The starting design is a nanobody that lies against a largely helical face of its target, a plasmid stabilization protein from unclassified Opitutaceae.

Target sequence: MVAELDFKVGLTEEAIADLAGIVKFIARTSPDMASHVGARLLAVADSLAHLPHRGSPVKARKDMRKVFCWSYALYYRIRTAERLVEVLRIWDTRRNPDELILPRK

Starting nanobody: QVQLQESGGGLVQAGDSLRLSCAASGRTIGIIGMGWFRQAPGKEREFVAASSLGTDYADSVKGRFTISRNNAKNTVYLQMNSLKPEDTAVYYCVAGFFIGDVEFVLRNNLVYWGQGTQVTVSS

A model of the two together, with the target as the first chain:
């Protein structure tokens, strides 16, 4: 791996919408908890700048990996040539997994 | 993909009031909060006020400025009372995700910026 150089981390529009949805849902009952959860999820995303290959494989998607933060899974892909980690979805694993749609390729 | 349009700036005298408005359009689904920063000539851009999951103000404007928001219109307002010459600046609207580390949020385009509106307060 490129141990001396960090990747840049970016969120796709879908991941931003996922994160906003999570934060808005929690905020209906606890704005403080929503802020805490949102901040932690972003910190986990940012941490992928280091050693992004540490994430777990995604079934049937060799181009993707995932990491967990509490009950949330952050799905991402590594674009090595661009030195970019793209966070694709932020998913509450307590939801029906059939509802999760991952982008092709 | 989110466009922010500020309005309401201008030239006023010390002690006067102004109301700034900023409307967001485009793909607004990721907007958790809206707020205002300002930049005076020769100074760094500084935080003024934000309306997100709560409301926050810079110490220099507390009690004089009031932020409010109409979520149905994706619009934020800044009511600026008792203006001082020190309030002279370009005021920038911001919208997006105001949670977590500010540096990471800015680096990853989780916030959108307006073009700015000039506020000038003369003695």
């Amino acid at each position: 791996m490129v141990a001396e150089l960090d990747f840049k981390v970016g969120l796709t529009e879908e991941a931003i919408a996922d994160l906003a949805g999570i934060v808005k849902f929690i905020a209906r009952t606890s704005p403080d908890m929503a802020s805490h959860v949102g901040a932690r999820l972003l910190a986990v995303a940012d941490s992928l700048a280091h050693l992004p290959h540490r994430g777990s494989p995604v079934k049937a998607r060799k181009d993707m990996r995932k990491v967990f933060c509490w009950s949330y899974a952050l799905y991402y892909r590594i674009r090595t040539a661009e030195r970019l980690v793209e966070v694709l979805r932020i998913w509450d694993t307590r939801r029906n997994p059939d509802e999760l749609i991952l982008p092709r390729k | 993909q989110v466009q922010l349009q500020e309005s309401g700036g201008g030239l006023v005298q010390a002690g006067d009031s102004l109301r700034l408005s900023c409307a967001a359009s485009g793909r607004t689904i990721g907007i958790i909060g809206m707020g205002w920063f300002r930049q005076a000539p020769g100074k760094e851009r500084e935080f003024v006020a934000a309306s997100s999951l709560g409301t926050d103000y810079a110490d220099s404007v507390k009690g004089r400025f009031t932020i409010s928001r109409n979520n149905a219109k994706n619009t934020v307002y800044l009511q600026m009372n008792s203006l001082k010459p020190e309030d002279t600046a370009v005021y920038y609207c911001v919208a997006g995700f105001f949670i977590g580390d500010v540096e990471f949020v800015l680096r990853n385009n989780l916030v959108y910026w307006g073009q700015g509106t000039q506020v000038t307060v003369s003695s």

Residues are numbered sequentially along each chain, not by an antibody scheme. In CDR1, Arg27 forms a salt bridge with target Glu13, while Ile29 and Ile32 lie along target Ala17, Ala20 and Lys24. Leu53 of CDR2 rests on target Ala34 and Ser35. From CDR3, Phe97, Ile99, Phe104 and Leu110 cover a hydrophobic stretch that includes target Ile16, Leu19, Val23 and Leu42, and Arg107 pairs with target Asp46.

All structures and outcomes here are computed, not measured, and real binding may differ. Each round is compared with the baseline, the best design up to that point. Replacements are always in the nanobody.

Val105Leu, in CDR3, scores about level with the starting design. The valine only grazes target Leu42, so it probably offers little to build on. The variant has no reliable pose to show where the leucine goes, and it is not kept.

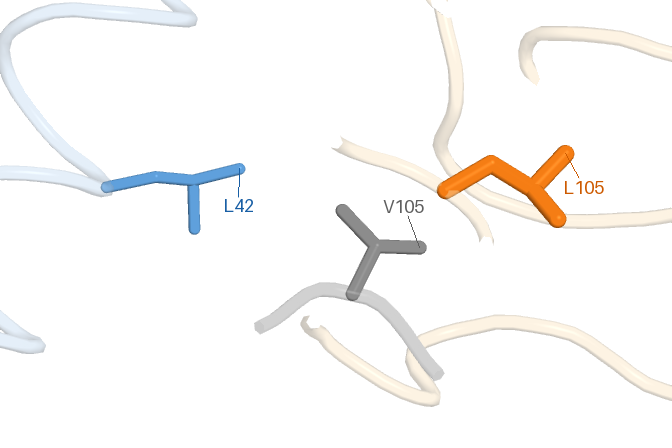
Val105Leu near target Leu42, overlaid on the earlier pose, with the old side chain gray, the new one orange and the target's residues blue. Dashes in these pictures mark polar contacts in a single prediction; the discussion ignores those that don't recur across predictions.

Ile31Thr, in CDR1, is predicted to weaken binding. The isoleucine makes only marginal contact with target Lys24, and the smaller, more polar threonine yields no dependable pose. The contacts do not explain the loss.

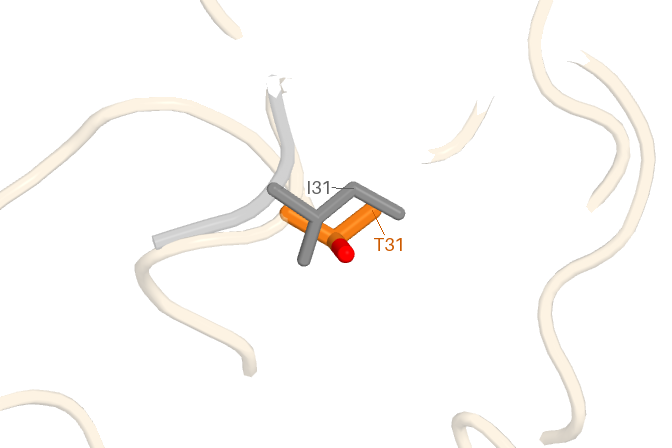
Ile31Thr overlaid on the earlier pose, with no target residue near enough to draw.

With Ile29Glu/Gly30Leu, computed binding goes up sharply. Gly30 only skimmed target Ile16 and Ala20, whereas the leucine packs against Glu13, Ile16 and Ala17. Glu29 gives up the isoleucine's contact with Ala17 but retains its backbone hydrogen bond to Lys24. New backbone hydrogen bonds join nanobody Gln1 to target Glu13 and nanobody Ile31 to target Lys24. Filling the space beside the glycine is a plausible cause, though neither replacement is tested alone. The pair becomes the baseline.

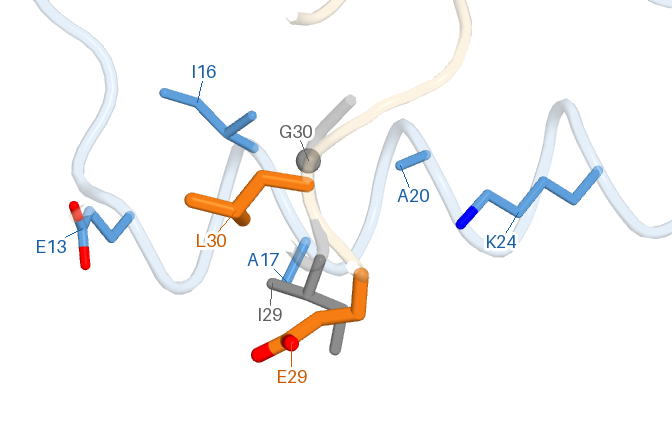
Ile29Glu/Gly30Leu beside target Glu13, Ile16, Ala17, Ala20 and Lys24.

Leu30Phe scores below this baseline. The ring still meets target Glu13 and Ala17 but misses Ile16, and the hydrogen bonds from nanobody Gln1 and Tyr112 to Glu13 disappear. A flat ring seems to fit this part of the helix less well than a branched aliphatic group.

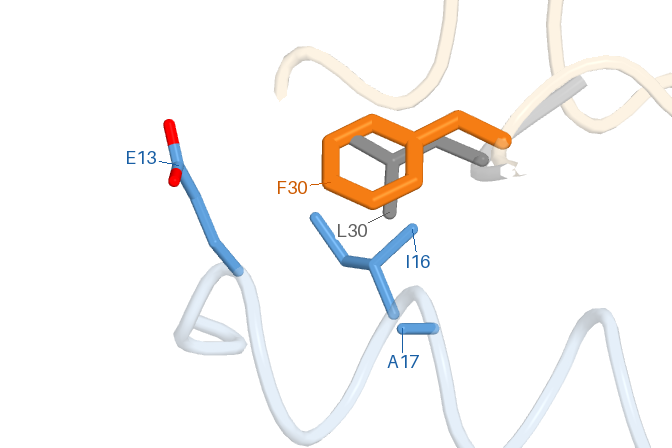
Leu30Phe with target Glu13, Ile16 and Ala17.

Leu30Trp is less likely to bind, by the model. Like phenylalanine, tryptophan loses target Ile16 and the same hydrogen bonds to Glu13, and the bond from nanobody Ile31 to target Lys24 goes too. Extra bulk here apparently disturbs the neighbours, so Leu30 stays.

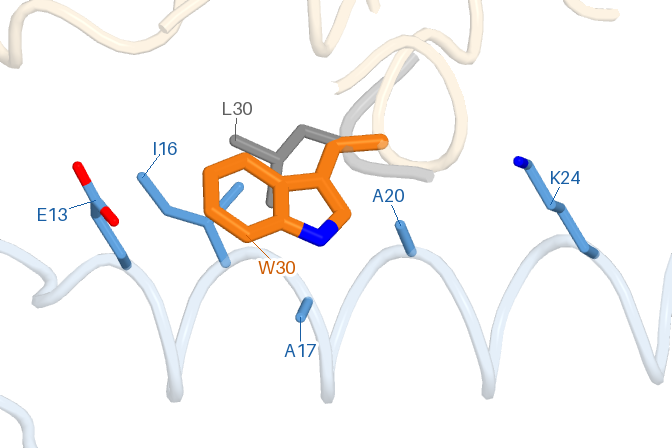
Leu30Trp with target Glu13, Ile16, Ala17, Ala20 and Lys24.

Ile32Lys/Leu53Arg/Tyr112Phe is predicted to be severely damaging. In the baseline, Ile32 and Leu53 both touch target Val23, and Tyr112 of CDR3 hydrogen-bonds to target Glu13. The variant puts charges at both hydrophobic positions and removes the tyrosine hydroxyl. Any of these could be costly, and the model finds no trustworthy pose.

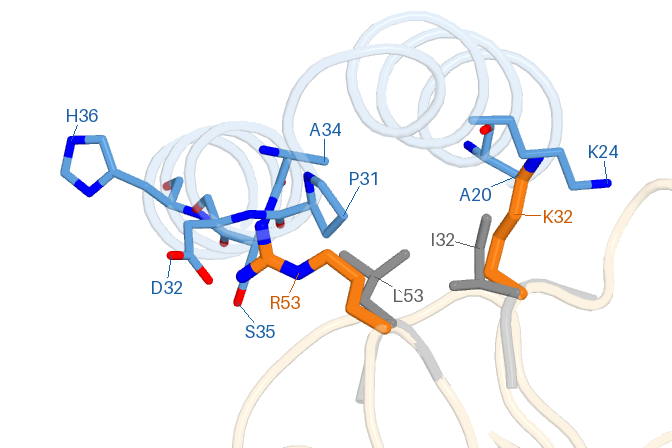
Ile32Lys/Leu53Arg overlaid on the earlier pose, near target Ala20, Lys24, Ala34 and Ser35.

Under Arg27Gly/Tyr112His, computed binding goes down. Both original residues engage target Glu13, by a salt bridge and a hydrogen bond respectively, and neither successor holds a stable contact. Nanobody Leu30 also slips off target Glu13 and Ile16. The contacts around this glutamate appear to support one another, but the loss cannot be assigned to either replacement.

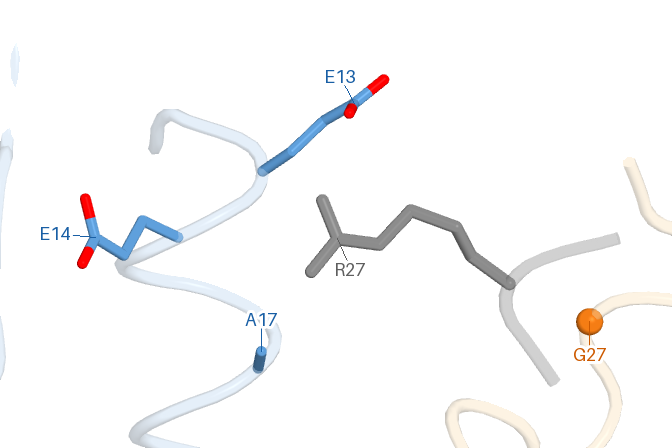
Arg27Gly with target Glu13, Glu14 and Ala17.

Phe97Val is predicted to be tolerated, with no real gain or loss. The phenylalanine spans target Leu19, Ala20, Val23 and Leu42, while the valine reaches only Leu19. The contacts do not explain why so much packing can be spared, but a smaller hydrophobic residue evidently suffices in the model. The baseline retains Phe97.

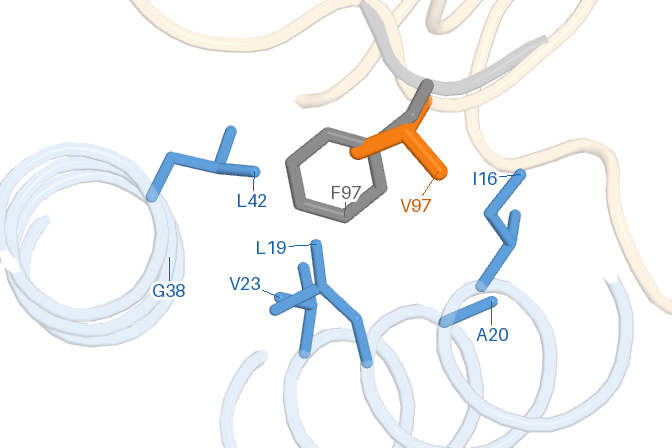
Phe97Val among target Ile16, Leu19, Ala20, Val23 and Leu42.

Ile31Leu scores much the same as the baseline. Both residues hydrogen-bond to target Lys24 through the backbone, an interaction that a swap between similar side chains can leave intact. Ile31 remains.

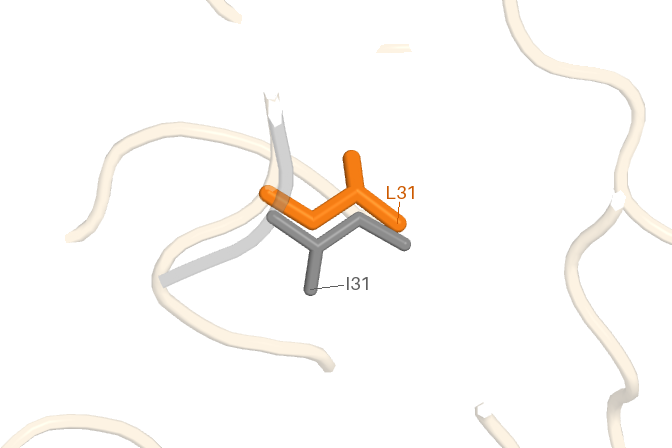
Ile31Leu, with no target residue within drawing distance.

Ile99Met is predicted to strengthen binding. The isoleucine sits on target Ser35, Gly38 and Ala39, and the methionine trades Ala39 for Val23. Its longer, flexible chain may be better able to lie across the small helix residues and reach the valine. Nanobody Phe97 shifts from target Val23 and Leu42 toward Ile16, and nanobody Asp101 comes near the like charge of target Asp46. Met99 is carried forward.

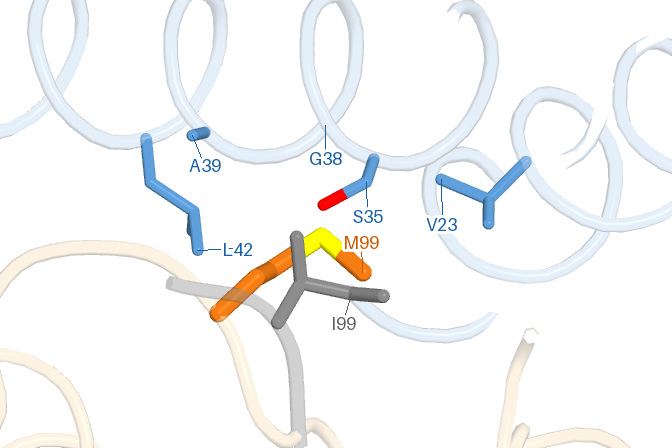
Ile99Met with target Val23, Ser35, Gly38, Ala39 and Leu42.

Arg107Val scores below the new baseline. The arginine's salt bridge to target Asp46 is lost, and the short, neutral valine finds no lasting partner. Nanobody Asp101 no longer lies near Asp46, but that relief does not make up the difference, which suggests that the salt bridge is worth having.

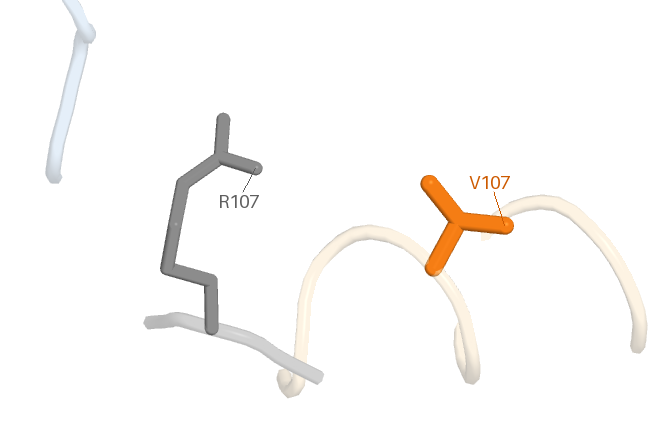
Arg107Val, with the old binder overlaid on the new pose and no target residue close enough to draw.

Leu53Gln makes the design far less likely to bind, by the model. Leucine packs against target Val23, Ala34 and Ser35, while glutamine merely brushes Val23, Ala27, Pro31 and Ser35. The side chains are similar in size, so the likely problem is a polar amide on a mostly nonpolar surface.

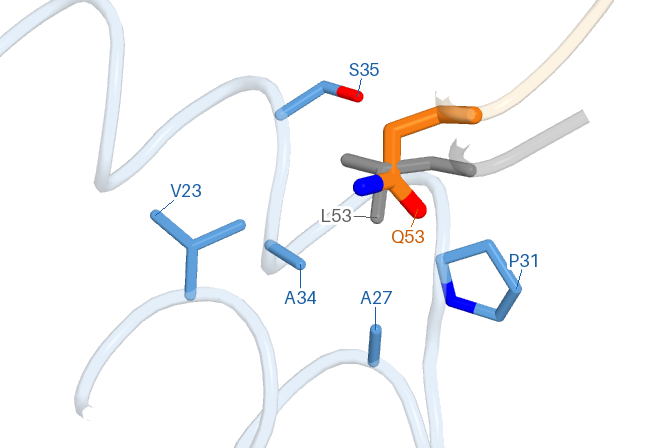
Leu53Gln with target Val23, Ala27, Pro31, Ala34 and Ser35.

Leu30Ile/Met99Val is predicted to weaken binding. Ile30 holds target Ile16 and Ala17 but lets go of Glu13. Val99 returns to the Ser35, Gly38 and Ala39 footprint of the original isoleucine, without reaching Val23. That agrees with a preference for length at position 99, although the two effects are not separated.

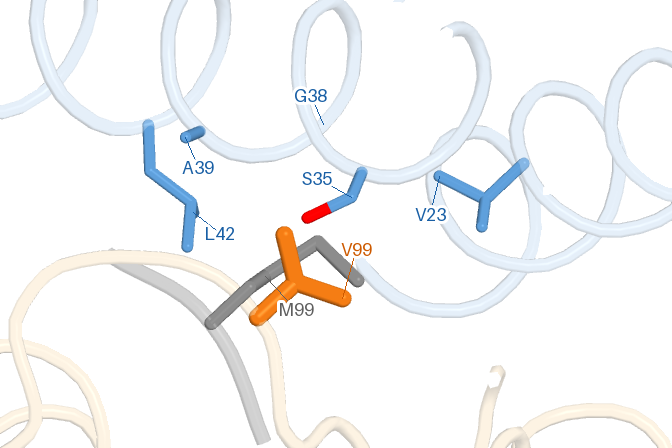
Met99Val with target Val23, Ser35, Gly38, Ala39 and Leu42.

Arg27Lys/Tyr112Arg scores far below the baseline. Lysine preserves the salt bridge to target Glu13 but not the arginine's packing against it. Tyr112 only lightly touches Glu13 in this baseline, and Arg112 makes no consistent contact. These modest changes do not account for so large a drop, but they show that placing positive charge near the glutamate is not enough.

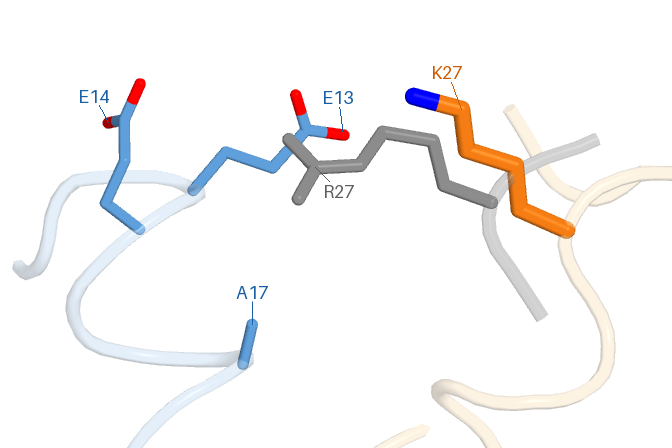
Arg27Lys with target Glu13, Glu14 and Ala17.

With Arg27Tyr, computed binding falls. The tyrosine packs against target Glu13 and Ala17 but cannot form the salt bridge. Taken with the lysine variant, this suggests that arginine suits the position by supplying both charge and packing, and it is retained.

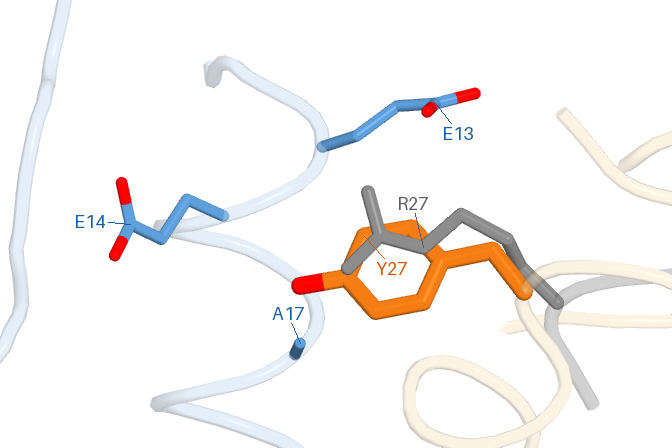
Arg27Tyr with target Glu13, Glu14 and Ala17.

Leu30Gln is predicted to be strongly damaging. Glutamine keeps contact with target Ile16 but loses Glu13 and Ala17, and nanobody Met99 comes away from target Val23. As at position 53, an amide seems a poor substitute for leucine's hydrocarbon tip.

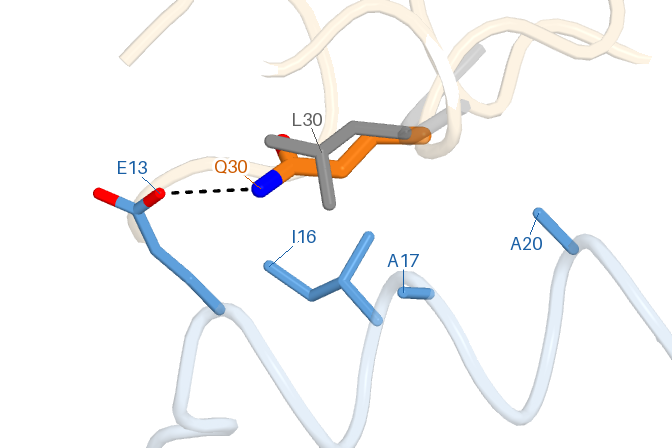
Leu30Gln with target Glu13, Ile16, Ala17 and Ala20.

Leu30Val/Ile32Leu/Asp56Tyr is predicted to be advantageous. Val30 sits on target Ile16 and Ala17, releasing Glu13, and Leu32 keeps Val23 and Lys24, releasing Ala20. Position 56, in CDR2, has no persistent contact before or after. Elsewhere, nanobody Arg27 reaches target Glu14, Phe97 regains target Val23 and Leu42, and Asp101 leaves target Asp46. The gain may come from this resettling, but no single replacement can be credited. All three enter the baseline.

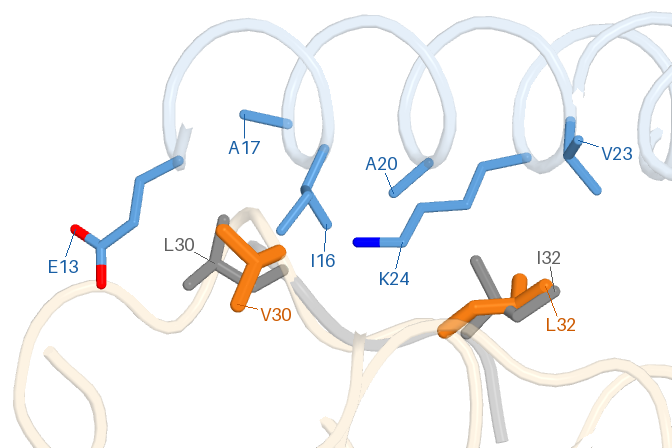
Leu30Val/Ile32Leu along target Glu13, Ile16, Ala17, Ala20, Val23 and Lys24.

Phe97Arg sends computed binding steeply down. It puts a charge where the ring lay among target Leu19, Ala20, Val23 and Leu42, and no convincing pose results. Since valine was tolerated here, the trouble is probably the cost of burying a long, charged side chain more than the loss of the ring.

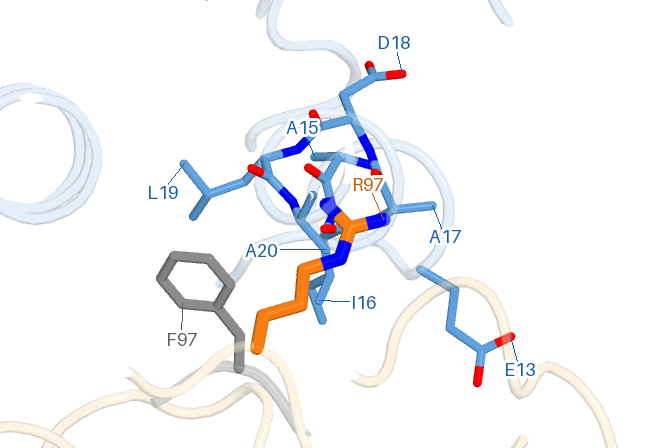
Phe97Arg overlaid on the earlier pose, near target Ile16, Leu19 and Ala20.

Asn109Asp, in CDR3, scores above the baseline. The asparagine grazes target Val9 and Gly10, and the aspartate just as lightly touches Val9 and Ile16. These contacts offer no explanation for the gain. The replacement is kept.

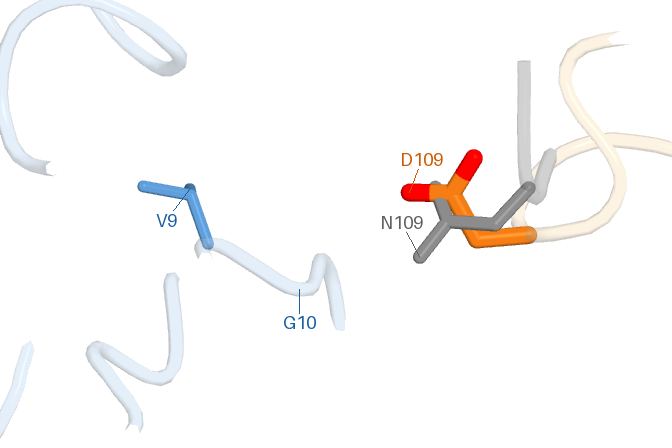
Asn109Asp near target Val9 and Gly10.

This design is the best overall and is predicted to bind far better than the start, with a confidently modelled interface. It carries Ile29Glu/Gly30Val/Ile32Leu/Asp56Tyr/Ile99Met/Asn109Asp.

Final nanobody: QVQLQESGGGLVQAGDSLRLSCAASGRTEVILGMGWFRQAPGKEREFVAASSLGTYYADSVKGRFTISRNNAKNTVYLQMNSLKPEDTAVYYCVAGFFMGDVEFVLRNDLVYWGQGTQVTVSS

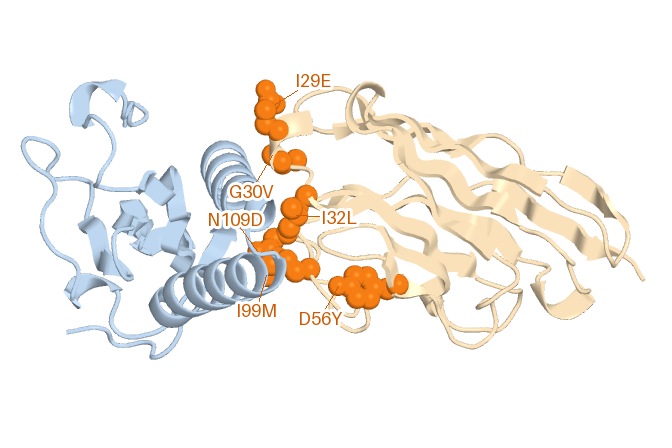
The final complex, with the target pale blue, the nanobody pale orange and the side chains that differ from the start as orange spheres.

Against this target, the predictions favor a hydrophobic centre flanked by charged contacts. Nanobody position 30 does best with a compact aliphatic residue, leucine or, in the final combination, valine, on target Ile16 and Ala17. Leucines at 32 and 53 cover target Val23 and the surface around it. Position 97 takes phenylalanine or valine over target Leu19, position 99 prefers methionine across target Ser35 and Gly38, and Leu110 lies on target Leu11, Ile16 and Leu42. At the edges, the model favors Arg27 against target Glu13 and Glu14, with Tyr112 also bonding to Glu13, and Arg107 against target Asp46. Aspartate is preferred at 109 for reasons that remain unclear.

The predictions argue against aromatic rings at 30, glutamine at 30 or 53, threonine at 31, arginine at 97, and giving up either salt-bridging arginine. The steepest computed losses from single replacements all come from putting a polar or charged group where a hydrophobic side chain meets the target's helices.